Interviewer: The target is a DinB superfamily protein from Flavobacteriales: MRKEDLSKTEFNPYYQTYIDKSGDLTLHSGLKINGDKTIAFLESIPEEKLEYRYVEGKWTIKEIILHLIDTERIFAYRALCIARHDQSVFPGFDQDEYVVQSNANQRHIDSLIDEYKAVRHSTIILFGSMLSTDLCRIGTASESDISPRAIAFITIGHENHHCDIIKERYL

The starting antibody Fv is: VH: QVQLQQSRAELARPGASVKMSCKASGYSFGDEIIQWVKQRPGQALEWIGYINIDTDSTKNNQKFKDKATLTADKSSSTAYMQLSSLTSDDSAVYYCARQTPENVYWGQGTTLTVSS VL: DIVLTQSPAILSVTPGDSVSLSCRASQSISRYLHWYQQRSHESPRLLITYASKLKSGIPSRFSGNGSGTDFTLNINSVETEDFGMYFCQQMFDLAFTFGGGTKLEIK

In silico complex, binder last:
């Protein structure tokens, strides 16, 4: 499956910019290869930059990393439930409050990268277990329709977006 | 709490240009699309265009293609709109807005008055 | 381009009346339609998201329904604070397209 297979009714238009940033790989290859690329990038960040804020009020790099981890967990949970025919309406989450409550800056970078790896590995196995019909199923999150396959491409694009911000504004 | 703070009311002469701003605060990254909307007194809301503050990517309503130029300063999370070749038809309140899946956040509006 | 057509343009009512405002899309937009209220000298206020989801803090006398091309905003027992402009907006794409508005005014 590729991002071009998505219909406009499988995701909120808000996510289009993330899907556009997800690259040209298939869903399964994208999760693995983009994950490896992200890990290599995070490992390359100079230690003195990890708690830098380029503007007052913006996140540190550690806070961005934890935001990626938290977002992927929530997205994977939604994908799991939708694939299981769960008819629940899944709430949004307050990204800024999650970062505030995370204490990300008190964590060692190795701990954050280990958590990213564990979460991405779980995501890869979860999506690898889904049938094509599961991947195309429509559920409701944040008051809009979404499919598990859309979630996968949004996850890839979202991390690429934040990695680009780190490269352009923090390094 | 997301906030959009727009620049002060403007008074301009026909033929001039003005540049107004919309500063986003109360959030981090990821949601960088800023919409611009025009409203003349007693009339409908008209979409002007949007800008992605991070990428400088824009899309304009064709009606405003030669009227409005959208720019951004990503280091300050500020979007700008420049209106050129002003006429009395450009006298309006101009809003910026930001959409998330859960909400739409509006600035307070900037009033532009074009008079000779 | 998606075009939204609101009707009626003006609706004159007495407080306590119940009313319905219409918004029609030029193509199917699923349920990706928002409703706004705008009082004089104020920014638009979001009332309803995704055709029918009432925003927190909005009185229960407001409701919305519809999908595809035909959408309705309902106000049960209009109160004096409800007079003003009402707009629909499509969220099917990133273009911030609005309907022409319905003015709700006192009879």
């Amino acid at each position: 499956m590729r991002k071009e297979d998505l219909s406009k009714t499988e995701f909120n238009p808000y996510y289009q910019t993330y899907i556009d940033k997800s690259g040209d790989l298939t869903l399964h290859s994208g999760l693995k290869i983009n994950g490896d690329k992200t890990i290599a990038f995070l490992e390359s960040i100079p230690e003195e930059k990890l708690e830098y804020r380029y503007v007052e009020g913006k996140w540190t790099i550690k806070e961005i990393i934890l935001h990626l981890i938290d977002t992927e967990r929530i997205f994977a949970y939604r994908a799991l439930c939708i694939a299981r025919h769960d008819q629940s309406v899944f709430p949004g989450f307050d990204q800024d409050e999650y970062v505030v409550q995370s204490n990300a800056n008190q964590r060692h970078i190795d701990s954050l990268i280990d958590e990213y790896k564990a979460v991405r590995h779980s995501t890869i196995i979860l999506f690898g277990s889904m049938l094509s019909t599961d991947l195309c199923r429509i559920g409701t999150a944040s008051e809009s329709d979404i499919s598990p396959r859309a979630i996968a491409f949004i996850t890839i694009g979202h991390e690429n977006h934040h990695c680009d911000i780190i490269k352009e504004r923090y390094l | 709490q997301v906030q959009l703070q727009q620049s002060r009311a403007e008074l301009a002469r026909p033929g001039a240009s003005v540049k107004m701003s919309c500063k986003a605060s109360g959030y981090s990254f990821g949601d960088e699309i800023i919409q611009w909307v025009k409203q003349r007194p007693g009339q409908a809301l008209e979409w002007i265009g949007y800008i992605n503050i991070d990428t400088d990517s824009t899309k304009n309503n064709q009606k405003f293609k030669d009227k409005a130029t959208l720019t951004a300063d990503k280091s300050s999370s500020t979007a700008y709109m420049q209106l050129s070749s002003l006429t009395s038809d450009d006298s309006a309140v101009y809003y910026c807005a930001r959409q998330t899946p859960e909400n739409v956040y509006w600035g307070q509006g900037t009033t532009l008055t074009v008079s000779s | 381009d998606i075009v939204l057509t609101q009707s009626p343009a003006i609706l004159s009512v007495t407080p306590g009346d119940s009313v319905s405002l219409s918004c029609r899309a030029s193509q199917s937009i699923s349920r990706y339609l928002h409703w706004y209220q705008q009082r004089s000298h104020e920014s638009p206020r979001l009332l309803i998201t995704y055709a029918s989801k009432l925003k927190s803090g909005i009185p229960s006398r407001f409701s919305g329904n519809g999908s595809g091309t035909d959408f309705t905003l309902n106000i049960n027992s209009v109160e004096t604070e409800d007079f003003g402009m009402y707009f629909c907006q499509q969220m099917f794409d990133l273009a911030f397209t609005f309907g022409g508005g319905t003015k709700l005014e006192i009879k």

Designer: Every structure and effect on binding here comes from computation, not experiment.

Interviewer: With each chain numbered sequentially, H: for heavy, L: for light and target residues unprefixed, what does H:F29M/H:D54N do?

Designer: H:F29, in CDR-H1, rests against Y54, K58 and I165; H:D54, in CDR-H2, touches H161 and I165 and salt-bridges R169. The mutant is a better predicted binder and becomes the incumbent. Methionine reaches W59 and Y170, while asparagine hydrogen-bonds to R169. A flexible side chain may fit that pocket better, though either edit could be responsible.

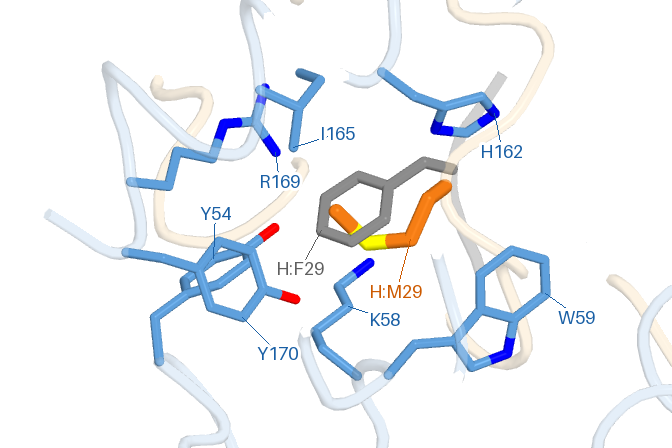
H:F29M near W59, I165 and Y170, with the old side chain gray, the new orange and target residues blue. Only one of the repeated predictions is pictured each time, with dashes for its possible hydrogen bonds; some don't hold up in repeat predictions, and the text doesn't count them.

Interviewer: And H:G30D?

Designer: Glycine only grazes Y18, H161 and H162. The edit comes out ahead in the prediction and is kept. Aspartate hydrogen-bonds to Y18, Q95, H158 and H162, so its carboxylate probably satisfies a polar cluster that glycine leaves unused.

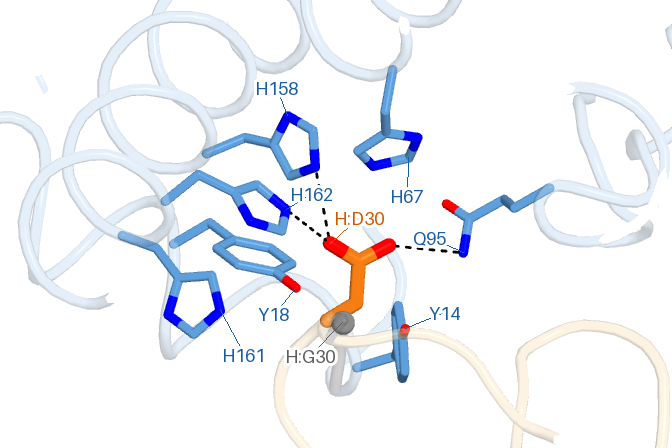
H:G30D among Y18, Q95, H158 and H162.

Interviewer: What about H:M29L/H:D31N/L:Y32M?

Designer: H:M29 contacts Y54, K58, W59 and Y170; H:D31 engages T17, Y18 and K21; L:Y32 meets S144 and D145. The calculation strongly favors this mutant, and all three edits carry forward. Leucine nestles against W59, I64 and I165, asparagine hydrogen-bonds to T17 and the Y14 backbone, and L:M32 lies on K8 and T9. CDR-H1 may be better seated, but the credit can't be divided.

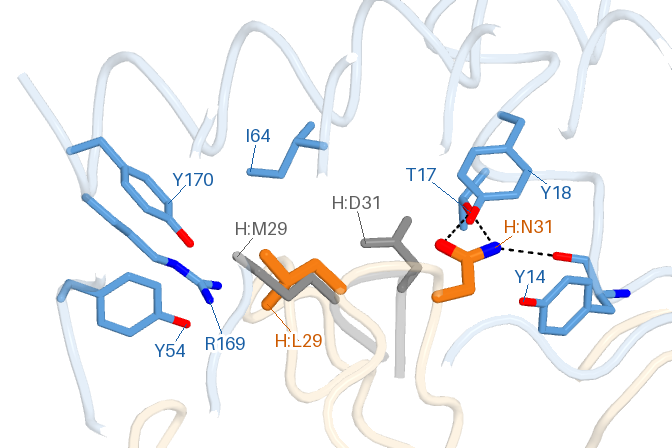
H:M29L/H:D31N with Y14, T17, Y18 and I64.

Interviewer: How does H:L29F/H:T55I fare?

Designer: Leucine sits on W59, I64 and I165, while H:T55 skims H161. The pair falls far behind the incumbent in the prediction. Phenylalanine adds Y54, K58 and Y170, and isoleucine meets T17, but H:N31 loses its T17 bond. Despite its extra contacts, the ring may be too bulky.

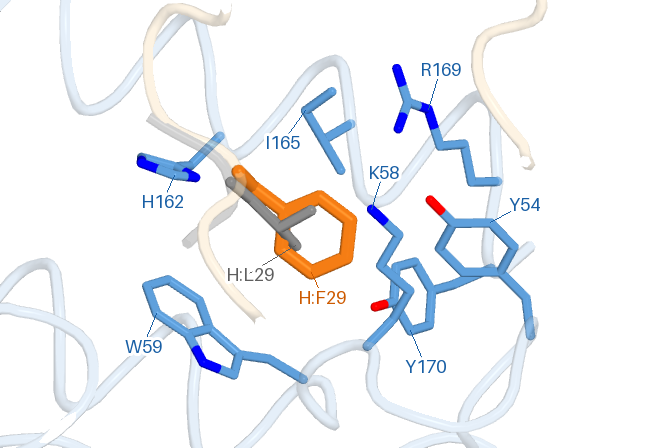
H:L29F beside Y54, K58, W59 and Y170.

Interviewer: And H:L29R/H:P101M/L:K55F?

Designer: Leucine fills its pocket; H:P101, in CDR-H3, lies against Y14 and Y15; L:K55 brushes E143. This is a much poorer predicted binder. Arginine bonds to the G57 backbone and leaves I64 and I165, methionine loses proline's backbone bonds to N12 and S144, and phenylalanine finds no lasting partner. Replacing a hydrophobic anchor with a charge plausibly hurts.

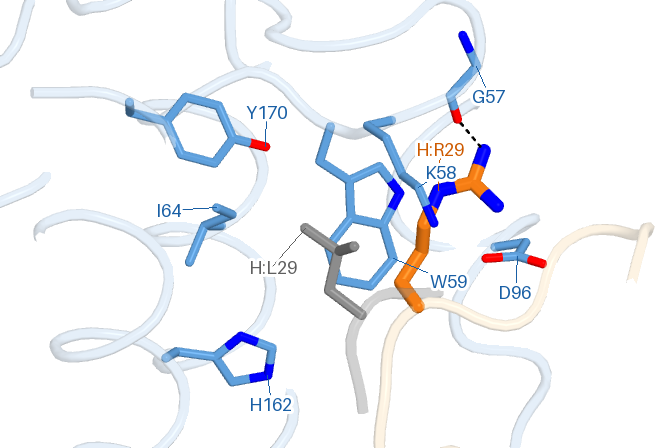
H:L29R near G57, K58, W59 and I64.

Interviewer: What happens with H:Y27R/L:F92L?

Designer: H:Y27 touches G57 and K58, its backbone bonding to D96, and L:F92 touches K8. The prediction is about level, so the incumbent stays. Arginine retains G57 and the D96 bond, and leucine retains K8, suggesting neither ring is essential.

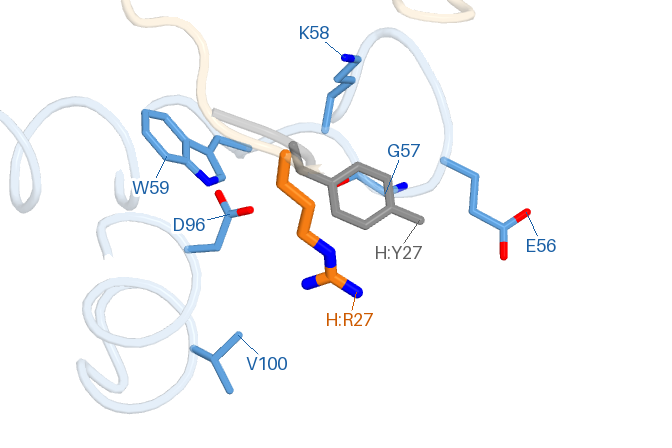
H:Y27R beside G57, K58 and D96.

Interviewer: And with H:L29V/H:I53D/L:S30D?

Designer: Leucine spans W59, I64 and I165, whereas H:I53 hardly reaches R169, or L:S30 T9. The mutant is heavily disfavored by the calculation. Valine touches W59 and H162, H:D53 stays peripheral, and L:D30 settles on T9. Valine is probably too short to reach I64 and I165.

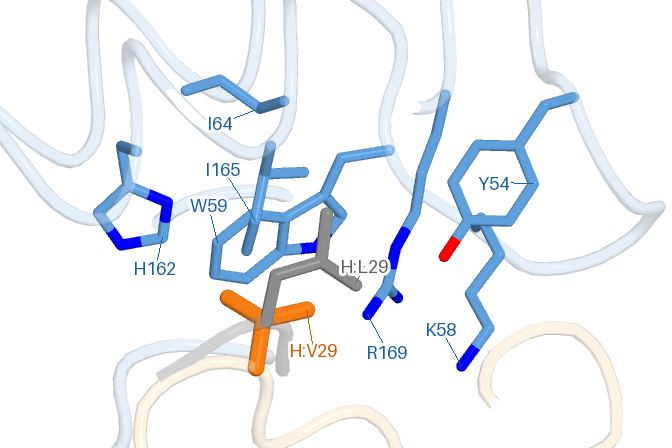
H:L29V with W59, I64, H162 and I165.

Interviewer: What of H:L29N/H:N52D/H:Q99Y?

Designer: Leucine has the same pocket partners; H:N52 grazes T17, and H:Q99 grazes N12, P13 and Y14. The prediction puts this one far behind. Asparagine bonds to the W59 backbone but abandons I64 and I165, aspartate remains marginal, and tyrosine engages Y14. Asparagine is roughly leucine's size, so polarity may be the trouble.

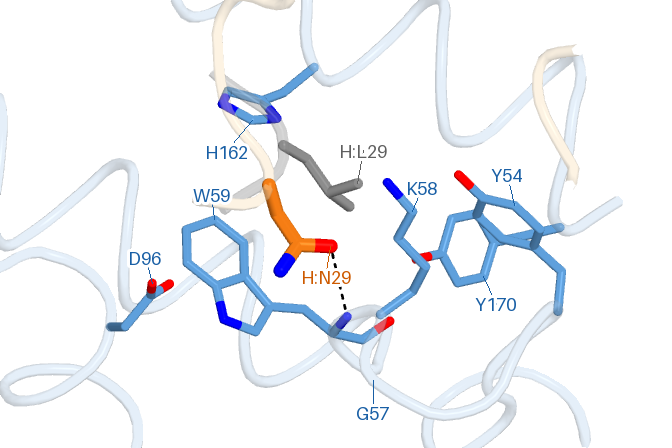
H:L29N near K58, W59 and Y170.

Interviewer: How about H:E102N?

Designer: This CDR-H3 glutamate lies along S142 and E143, with a backbone bond to S142. The calculation has no real preference, and glutamate stays. Asparagine loses that bond but touches both residues, so the charge seems dispensable.

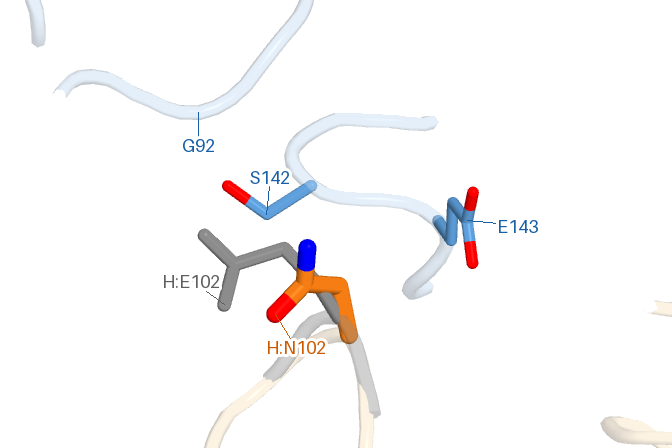
H:E102N beside S142 and E143.

Interviewer: And H:N31F/H:N54F?

Designer: H:N31 hydrogen-bonds with Y14, T17 and Y18, and the H:N54 backbone with R169. The result is a far poorer predicted binder. H:F31 keeps its backbone bonds but loses the side-chain ones, while H:F54 trades R169 for H161 and I165. Nonpolar contact apparently can't replace those hydrogen bonds.

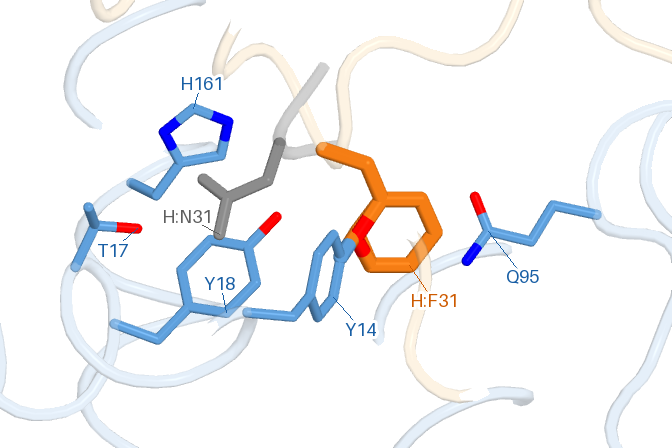
H:N31F with Y14, T17 and Y18.

Interviewer: What does H:T55I/H:S57D/L:K53F do?

Designer: H:T55 skims H161, H:S57 has no consistent partner, and L:K53, in CDR-L2, salt-bridges D145. Favored by the calculation, this mutant becomes the incumbent. Isoleucine rests on T17, aspartate just brushes it, and phenylalanine covers V89 and E143. Added nonpolar contact may help, though H:T55I also appears in a losing mutant and no edit is isolated.

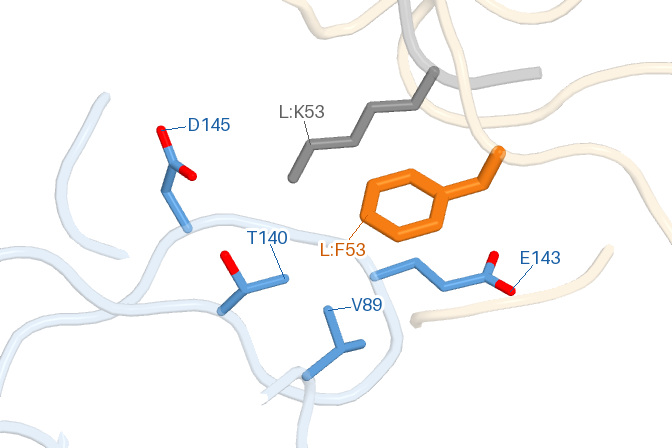
L:K53F near V89, E143 and D145.

Interviewer: And H:D30V/H:D57R/L:F53L?

Designer: H:D30 now hydrogen-bonds to H67, Q95, H158 and H162; H:D57 brushes T17; L:F53 covers V89 and E143. The mutant comes out far behind in the prediction. Valine merely touches H67 and Q95, arginine salt-bridges D20, and leucine loses V89. Losing the polar network likely outweighs the new salt bridge.

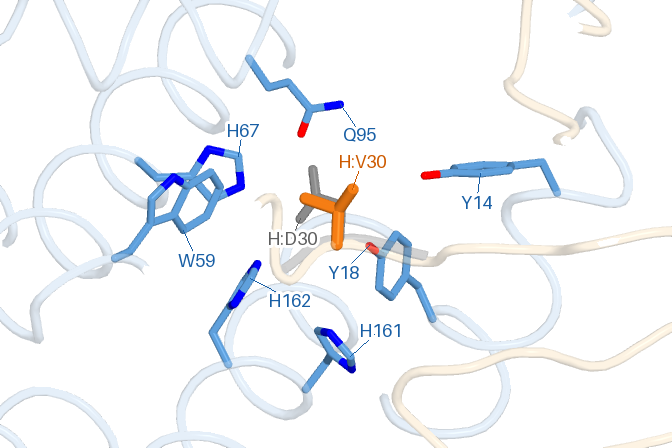
H:D30V among H67, Q95 and H162.

Interviewer: How does H:N54D/L:S52K compare?

Designer: The H:N54 backbone bonds to R169, and L:S52 has no stable contact. This is a poorer predicted binder. Aspartate regains H161 and its R169 salt bridge, and lysine stays unengaged. H:N31 loses a backbone bond to Y14, but the contacts don't clearly explain the result.

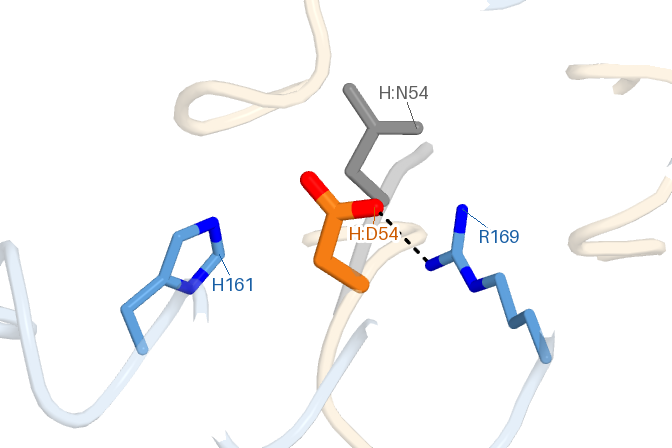
H:N54D beside H161 and R169.

Interviewer: What about H:L29F/L:L94Y?

Designer: H:L29 contacts W59, I64, I165 and now Y170; L:L94, in CDR-L3, touches P13. The calculation strongly disfavors the pair. Phenylalanine picks up Y54 and K58 but drops Y170, and tyrosine loses P13. That again suggests the ring fits poorly at H:29, although the light-chain edit may contribute.

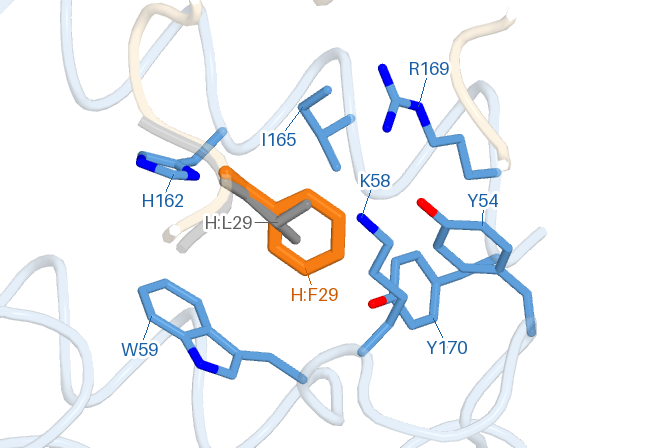
H:L29F with Y54, K58, W59 and I165.

Interviewer: And H:L29S/H:D30G/H:N54D?

Designer: The old residues hold the hydrophobic pocket, the histidine cluster and R169, respectively. The mutant comes out behind in the prediction. Serine keeps only W59 from the pocket and bonds through its backbone to Q95, glycine makes little contact, and aspartate salt-bridges R169. Both anchors weaken; new bonds from H:S28 and an H:E32 salt bridge to K58 may cushion the loss.

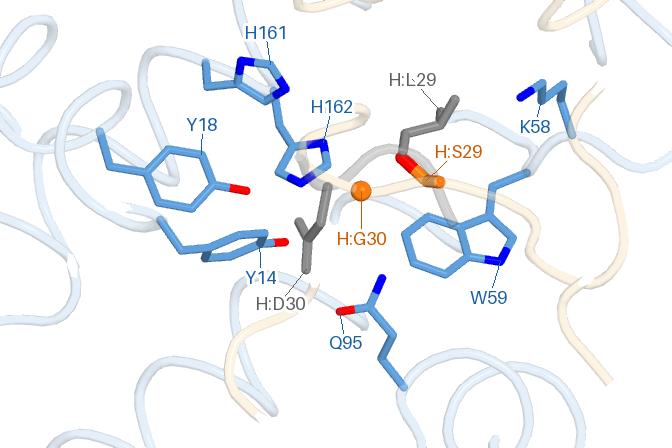
H:L29S/H:D30G near W59, Q95 and H162.

Interviewer: Which design is best overall?

Designer: The incumbent, carrying H:F29L/H:G30D/H:D31N/H:D54N/H:T55I/H:S57D/L:Y32M/L:K53F, is a far better predicted binder than the start, with a confidently modelled interface: VH: QVQLQQSRAELARPGASVKMSCKASGYSLDNEIIQWVKQRPGQALEWIGYININIDDTKNNQKFKDKATLTADKSSSTAYMQLSSLTSDDSAVYYCARQTPENVYWGQGTTLTVSS VL: DIVLTQSPAILSVTPGDSVSLSCRASQSISRMLHWYQQRSHESPRLLITYASFLKSGIPSRFSGNGSGTDFTLNINSVETEDFGMYFCQQMFDLAFTFGGGTKLEIK

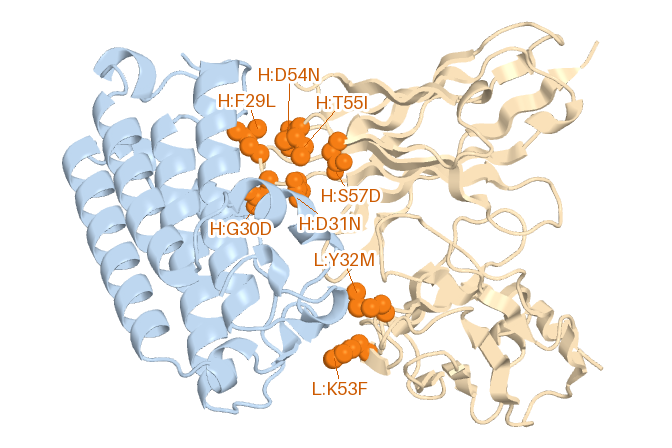
The final complex, with the target pale blue, the binder pale orange and side chains that differ from the start as orange spheres.

Interviewer: So what does this target want?

Designer: The predictions favor an interface centered on CDR-H1: leucine at H:29 against W59, I64 and I165; aspartate at H:30 for Q95 and the histidines; and asparagine at H:31 for Y14, T17 and Y18. Only the aspartate's benefit is shown in isolation. More tentatively, they favor asparagine at H:54, isoleucine at H:55 and phenylalanine at L:53, while H:27, H:102 and L:92 tolerate the edits tried.

They disfavor mutants that make H:29 aromatic, shorter, polar or charged, or that strip the hydrogen-bonding side chains from H:30 or H:31, even when salt bridges are gained elsewhere.